# Mutating a minibinder against a Hyphomicrobiales MaoC-like domain-containing protein

The target was a MaoC-like domain-containing protein from Hyphomicrobiales.

Target sequence: MTQTFFSRLQPGMRLELGSYTFEAEAIKTFARQFDPQPFHLDETAAEQSHFGRLCASGWHCCAVFMKLYVRNGETALREAMGWTGAMPDRGPSPGFRDLKWLRPTYAGDTLAYRSTLLAARASQSRPGWGLMQSEIEATNQNDESVMRFVSTVFISTR

Starting binder sequence: MLDLEEREKVVEKAENLVEKKGLEVEAVMVAYNEKTGKIYVLFLVKRKNSDDFFPVLYIFQKD

All structures and binding effects here were computed rather than measured, and may be mistaken.

## Mutant 1

Binder Leu2 to Val and Leu44 to Val together were predicted to weaken binding greatly. Leu2 had no stable target contact, whereas Leu44, on strand 2, lay against target Met66, Lys67 and Val70. The mutant could not be placed reliably on the target, perhaps because valine fell short of that helical surface. The starting design remained the parent, the sequence on which the next mutations were made.

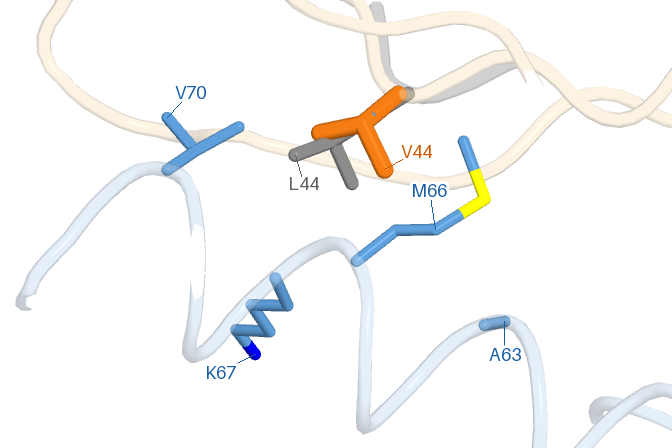
Binder Leu44 to Val, with the old side chain in gray, the new one in orange, and target Ala63, Met66, Lys67 and Val70 in blue. Here and below, any dashes link polar atoms that lie close in one sampled model; a bond that most other predictions lack is treated as absent in the text.

## Mutant 2

With binder Glu8 to Met and Phe43 to Leu, predicted affinity decreased. Glu8, on helix 1, had formed a salt bridge with target Arg126, and the uncharged methionine found no lasting partner. Position 43 only grazed target Met66 with either side chain, while binder Ala31 gained contact with target Phe96. The lost charge pair or a change in the binder's own packing could have been responsible. Neither mutation was kept.

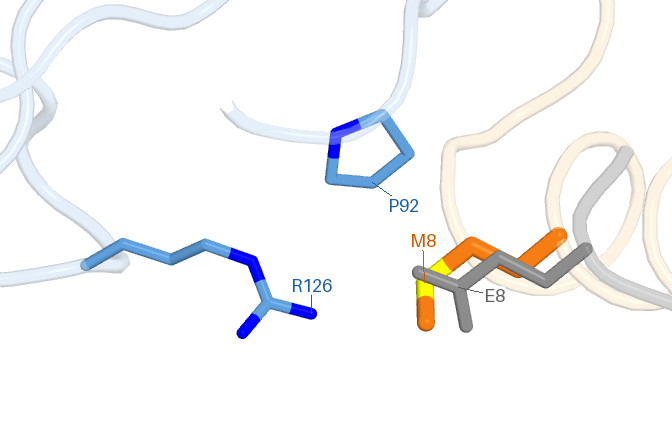
Binder Glu8 to Met beside target Pro92 and Arg126.

## Mutant 3

The binder carrying Glu8 to Asp and Leu42 to Gly was predicted to bind much worse and was dropped. No dependable model of the complex emerged. In the parent, Leu42 on strand 2 covered target Cys62, Ala63 and Met66. Glycine offers no side chain for that patch and tends to destabilize strands, while the shorter aspartate may have struggled to reach target Arg126.

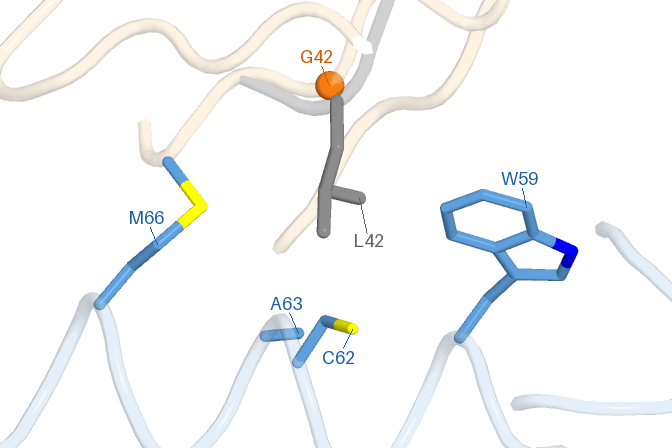
Binder Leu42 to Gly, overlaid on the parent's pose, with target Trp59, Cys62, Ala63 and Met66.

## Mutant 4

Binder Leu44 to Phe and Pro55 to Gln gave a far lower predicted affinity, and the parent stood. Pro55, on strand 3, had rested against target Phe30 and Ala63, and Leu44 against target Met66, Lys67 and Val70. The mutant's placement was uncertain. A polar amide may have suited the first, nonpolar site poorly, and an aromatic ring may have crowded the second.

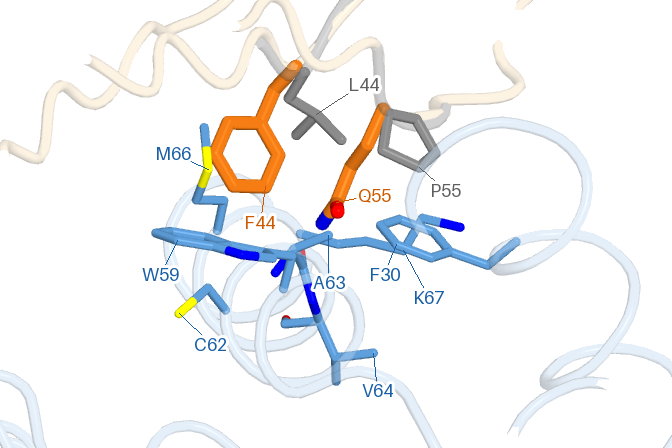
Binder Leu44 to Phe and Pro55 to Gln, overlaid on the parent's pose, near target Phe30, Ala63, Met66 and Lys67.

## Mutant 5

Pairing binder Phe53 to Arg with Leu57 to Ala was predicted to be very harmful, so both were discarded. Loop residue Phe53 had touched target Val70 and made a backbone hydrogen bond to target Lys67. Leu57, on strand 3, had met target Phe34 and Trp59. Both mutations removed hydrophobic surface, which may explain why no convincing bound arrangement was found.

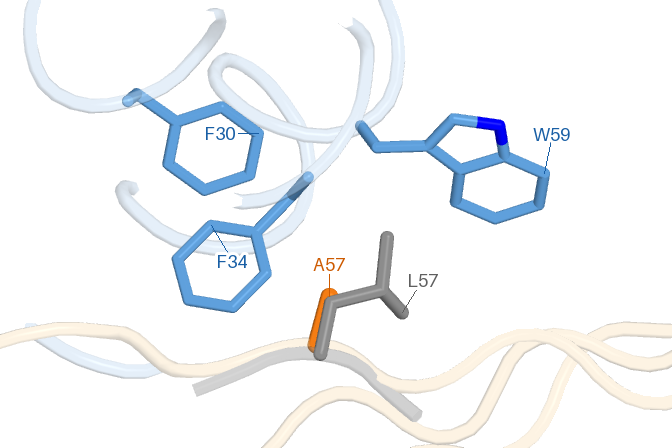
Binder Leu57 to Ala with target Phe30, Phe34 and Trp59.

## Mutant 6

After binder Arg7 to Lys and Leu57 to Gly, predicted affinity decreased sharply. Arg7, on helix 1, had leaned on target Pro94 and hydrogen-bonded to its backbone. Lysine kept the charge but lacked arginine's broad hydrogen-bonding group, and glycine left nothing to cover target Phe34 and Trp59. Either loss could have mattered, as the complex was too uncertain to read. The parent was retained.

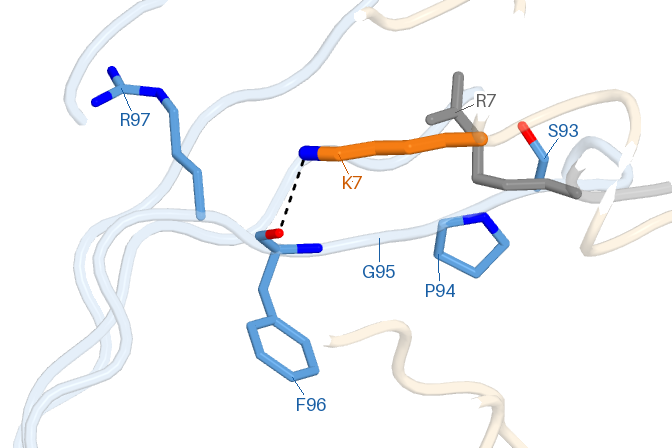
Binder Arg7 to Lys along the target loop from Ser93 to Arg97.

## Mutant 7

Binder Leu4 to Phe and Tyr40 to Phe were predicted to weaken binding and were not adopted. On helix 1, Leu4 had only brushed target Pro94, whereas Phe4 settled against target Pro94, Arg126 and Phe154. Position 40, on strand 2, lost its hydroxyl but still met target Trp59. The contacts, which had grown, did not explain the result.

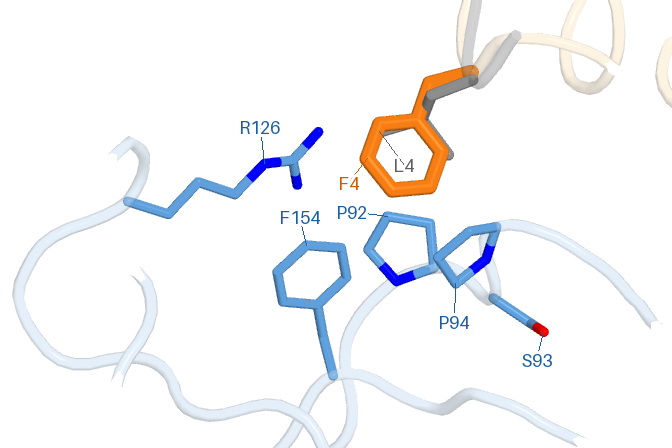
Binder Leu4 to Phe near target Pro94, Arg126 and Phe154.

## Mutant 8

The binder carrying Met1 to His and Ala31 to Val was predicted to bind better and became the parent. Ala31, on strand 1, had touched target Trp59, and valine kept that contact while also reaching target Leu99. Valine suits strands, and its extra methyl groups plausibly filled a small hydrophobic space. His1 made a faint contact with target Arg97, where Met1 had no steady partner. The two contributions could not be separated.

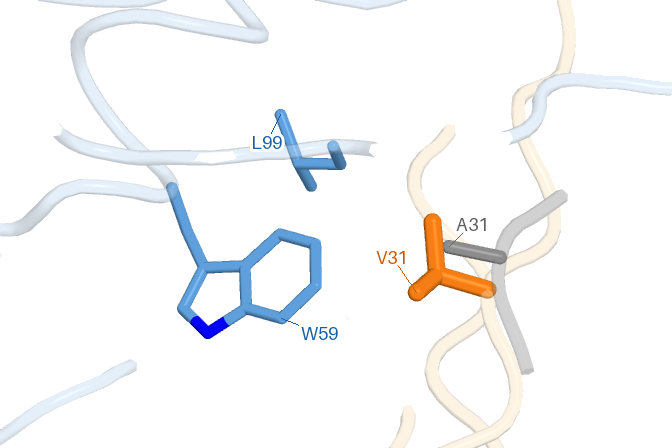
Binder Ala31 to Val with target Trp59 and Leu99.

## Mutant 9

With binder Met29 to Val and Leu44 to Ile, predicted affinity was far lower, and neither was kept. Met29, on strand 1, had extended among target Cys62, Met66, Phe96 and Phe149. Valine probably could not match the reach of that long, flexible side chain. Isoleucine preserved the size of Leu44 but branches closer to the backbone, possibly spoiling the fit at target Met66, Lys67 and Val70. There was no reliable complex in which to check either idea.

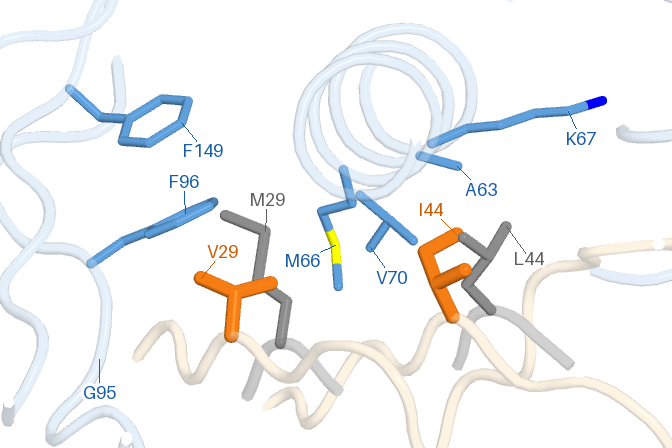
Binder Met29 to Val and Leu44 to Ile among target Met66, Lys67, Val70, Phe96 and Phe149.

## Mutant 10

Binder Leu44 to Phe and Leu57 to Phe were predicted to be strongly harmful. The mutant found no well-defined position on the target. Both sites stayed hydrophobic, so shape was the likelier problem: rigid rings may not have fitted where Leu44 met target Met66, Lys67 and Val70, or where Leu57 met target Phe34 and Trp59. Mutant 8 remained the parent.

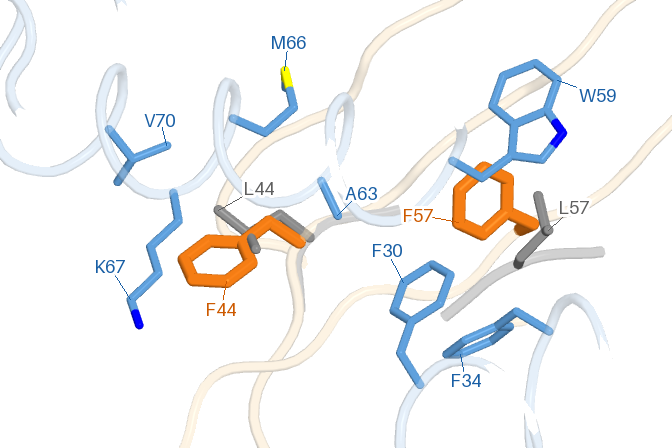
Binder Leu44 to Phe and Leu57 to Phe with target Phe34, Trp59, Met66, Lys67 and Val70.

## Mutant 11

Combining binder Arg7 to Thr with Leu57 to Ile gave a mutant predicted to bind far worse, and it was set aside. Its binding geometry was unresolved. In this parent, Arg7 only skimmed target Ser93, Pro94 and Gly95, while Leu57 still sat against target Phe34 and Trp59. Even a change of branching may have disturbed that aromatic site, although threonine could also have unsettled helix 1.

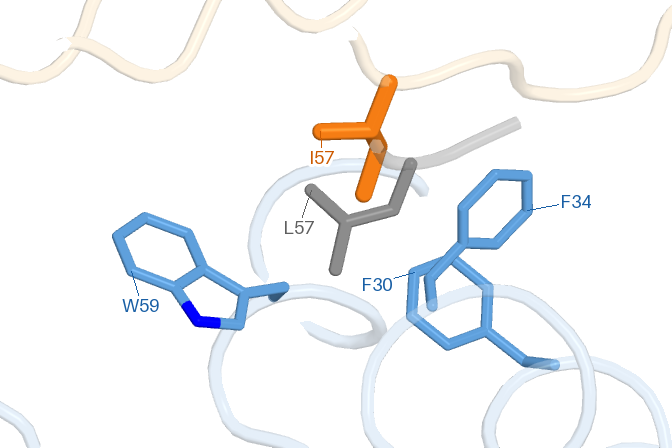
Binder Leu57 to Ile beside target Phe30, Phe34 and Trp59.

## Mutant 12

Binder Phe43 to Tyr and Leu44 to Ala were predicted to weaken binding substantially, leaving the parent unchanged. Position 43 kept its marginal contact with target Met66. Ala44 also still met Met66, but lost leucine's contacts with target Lys67 and Val70. This reduced coverage of the target helix was the likelier cause, and a new contact between binder Glu26 and target Val70 apparently did not compensate.

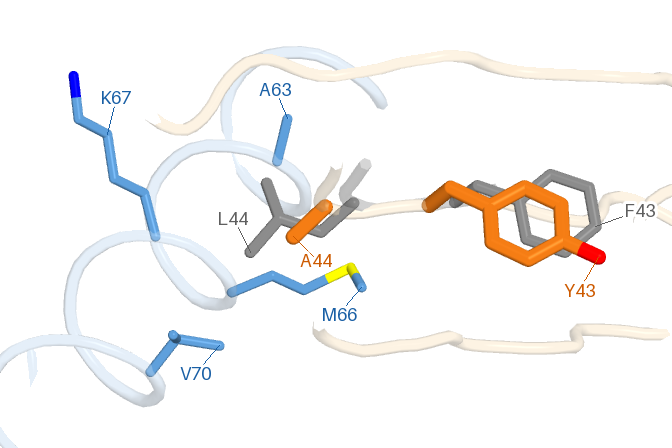
Binder Leu44 to Ala and Phe43 to Tyr with target Ala63, Met66, Lys67 and Val70.

## Mutant 13

For binder His1 to Met with Asn49 to Asp, predicted affinity was lower, and the parent was kept. Restoring methionine removed the light touch on target Arg97. Loop position 49 had no persistent target contact before or after. The result was consistent with a contribution from His1, but the added negative charge at 49 could also have mattered, and such sparse contacts settled little.

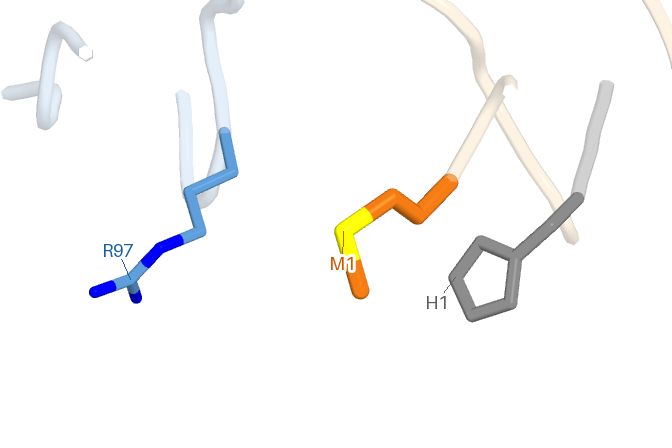
Binder His1 to Met near target Arg97.

## Mutant 14

The binder with Leu42 to Met and Asp52 to Tyr was predicted to bind much worse and was not carried forward. It could not be positioned with confidence. Loop residue Asp52 had made no stable target contact, whereas Leu42 had fitted against target Cys62, Ala63 and Met66. Unbranched methionine may have filled that patch less snugly, though an effect of the tyrosine could not be excluded.

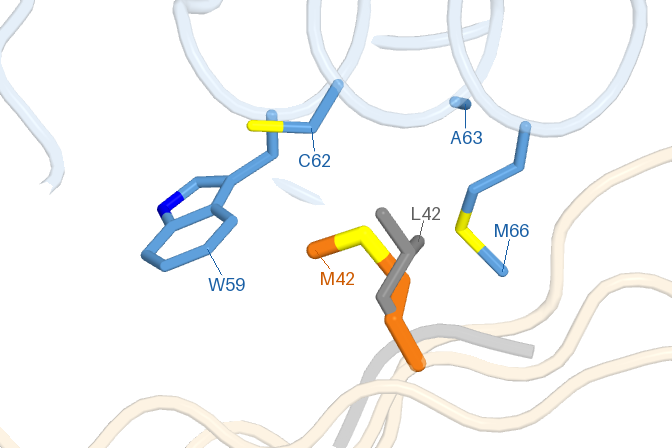
Binder Leu42 to Met, overlaid on the parent's pose, beside target Trp59, Cys62, Ala63 and Met66.

## Mutant 15

Binder Ala27 to Phe, made alone, was predicted to strengthen binding. Alanine at this strand 1 position had scarcely reached target Met66 and Val70. The phenyl ring pressed against both and also met target Phe65, Tyr69 and Phe96. The gain belonged to this one mutation and probably came from filling an aromatic, hydrophobic pocket that alanine had left open. This mutant became the parent.

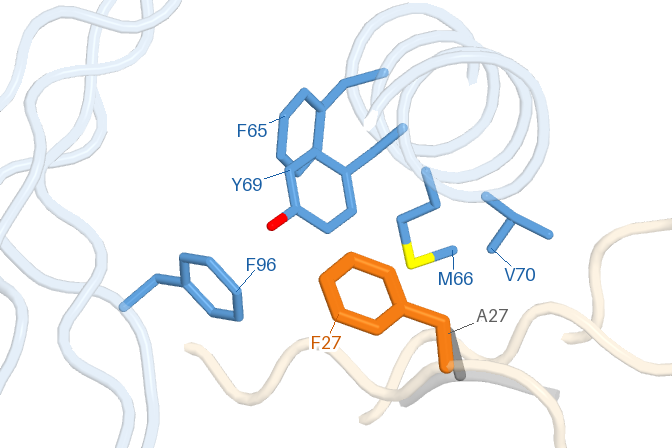
Binder Ala27 to Phe among target Phe65, Met66, Tyr69, Val70 and Phe96.

## Mutant 16

With binder Glu26 to Lys and Phe53 to Leu, predicted affinity increased, and both mutations passed into the parent. Phe53 had by then retained only its contact with target Val70. Leu53 kept this, added target Arg71 and recovered the backbone hydrogen bond to target Lys67. On strand 1, Lys26 lightly touched target Val70, where Glu26 had no regular contact. Leucine may have let the loop sit closer to the target helix, but neither mutation was tested alone.

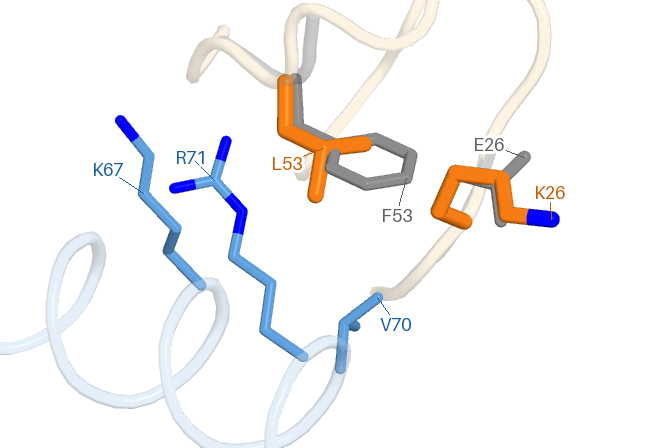
Binder Phe53 to Leu and Glu26 to Lys with target Lys67, Val70 and Arg71.

## Mutant 17

Binder Glu8 to Tyr was predicted to be harmless, leaving affinity about the same. In this parent, Glu8 made only glancing contact with target Pro92 and Arg126, without the earlier salt bridge. Tyrosine laid its side chain against Pro92, apparently an even trade, which suggested that a negative charge was not essential here. The parent kept Glu8.

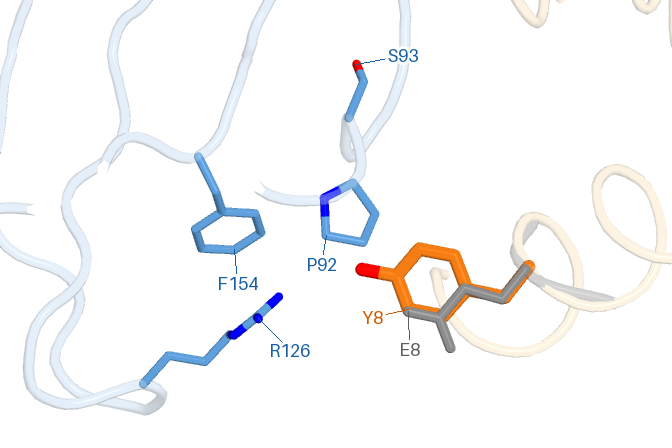
Binder Glu8 to Tyr near target Pro92, Ser93, Arg126 and Phe154.

## Mutant 18

Binder Tyr40 to Trp and Pro55 to Phe brought a large decrease in predicted affinity and were discarded. Tyr40 had lain against target Trp59, and the compact Pro55 against target Phe30 and Ala63. No trustworthy bound model was obtained. The larger rings may have overfilled these sites, and removing proline may also have changed the shape of strand 3.

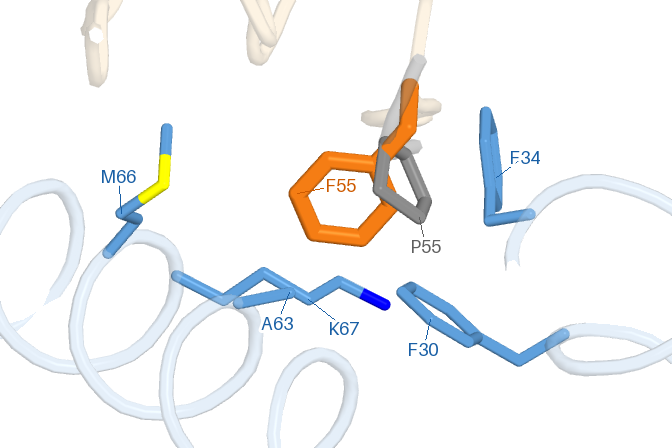
Binder Pro55 to Phe with target Phe30, Phe34, Ala63, Met66 and Lys67.

## Mutant 19

The binder bearing Phe27 to Met and Val56 to Pro was predicted to bind far worse, so the parent stood. Met27 kept target Phe65, Met66 and Val70 and picked up Tyr69, which Phe27 no longer engaged in this parent, but it lost Phe96. Pro56 met target Phe34 more fully than valine had, and binder Glu8 settled against target Pro92. These shifts hardly explained so large a drop. Losing the ring may have contributed, and proline, which lacks a backbone amide hydrogen, may have disrupted the pairing of strand 3.

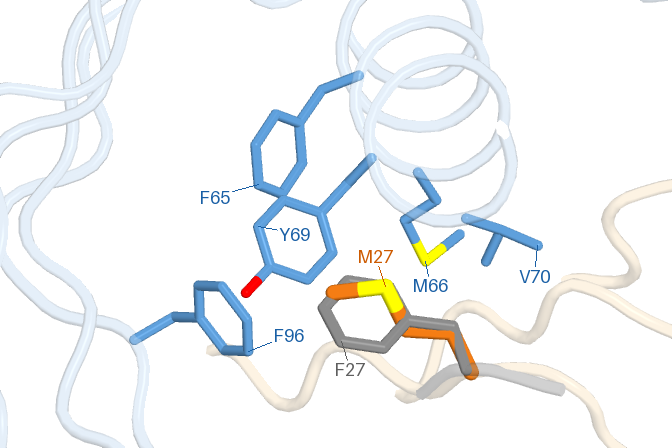
Binder Phe27 to Met among target Phe65, Met66, Tyr69, Val70 and Phe96.

## The final design

Mutant 16 was the best design overall and was predicted to bind far better than the starting binder, with a confidently modelled interface. It carried Met1 to His, Glu26 to Lys, Ala27 to Phe, Ala31 to Val and Phe53 to Leu.

Final binder sequence: HLDLEEREKVVEKAENLVEKKGLEVKFVMVVYNEKTGKIYVLFLVKRKNSDDLFPVLYIFQKD

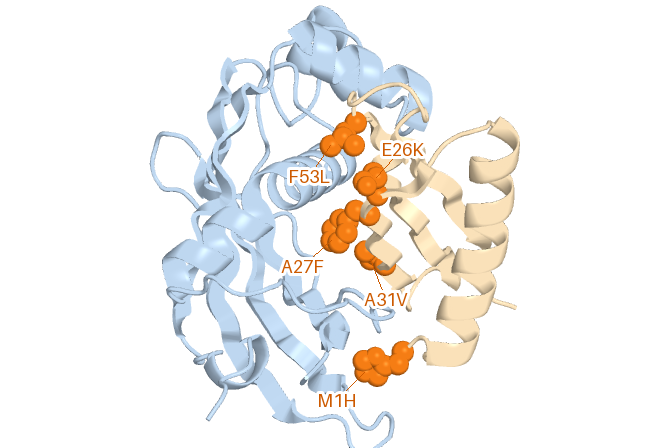
The final complex, with the target in pale blue, the binder in pale orange and the side chains that differ from the start as orange spheres.

## What this target wanted from a binder

The predictions favored a hydrophobic sheet face fitted against the target's helices. On binder strand 1, they favored an aromatic ring at 27 for target Phe65, Met66, Val70 and Phe96, the only gain traced to a single mutation. Alongside it went a long methionine at 29 for target Cys62, Phe96 and Phe149, and a small, branched valine at 31 for target Trp59 and Leu99.

On strands 2 and 3, the original binder residues were preferred: Leu42 and Leu44 along the target helix from Cys62 to Val70, Leu57 against target Phe34 and Trp59, compact Pro55 against target Phe30 and Ala63, and Tyr40 beside target Trp59. At the edges, binder Leu53 met target Val70 and Arg71 and made a backbone hydrogen bond to Lys67, while binder Arg7 hydrogen-bonded to the backbone of target Ser93. Binder position 8 tolerated tyrosine as well as glutamate.

The predictions argued against shrinking, enlarging or reshaping the binder's leucines at 42, 44 and 57, shortening Met29, replacing Pro55, and introducing glycine or a new proline into the strands. Each such change came with a second mutation, so these cautions were inferences. Added contact did not always raise predicted affinity, and extra bulk was most clearly favored where a small side chain faced unfilled hydrophobic surface on the target.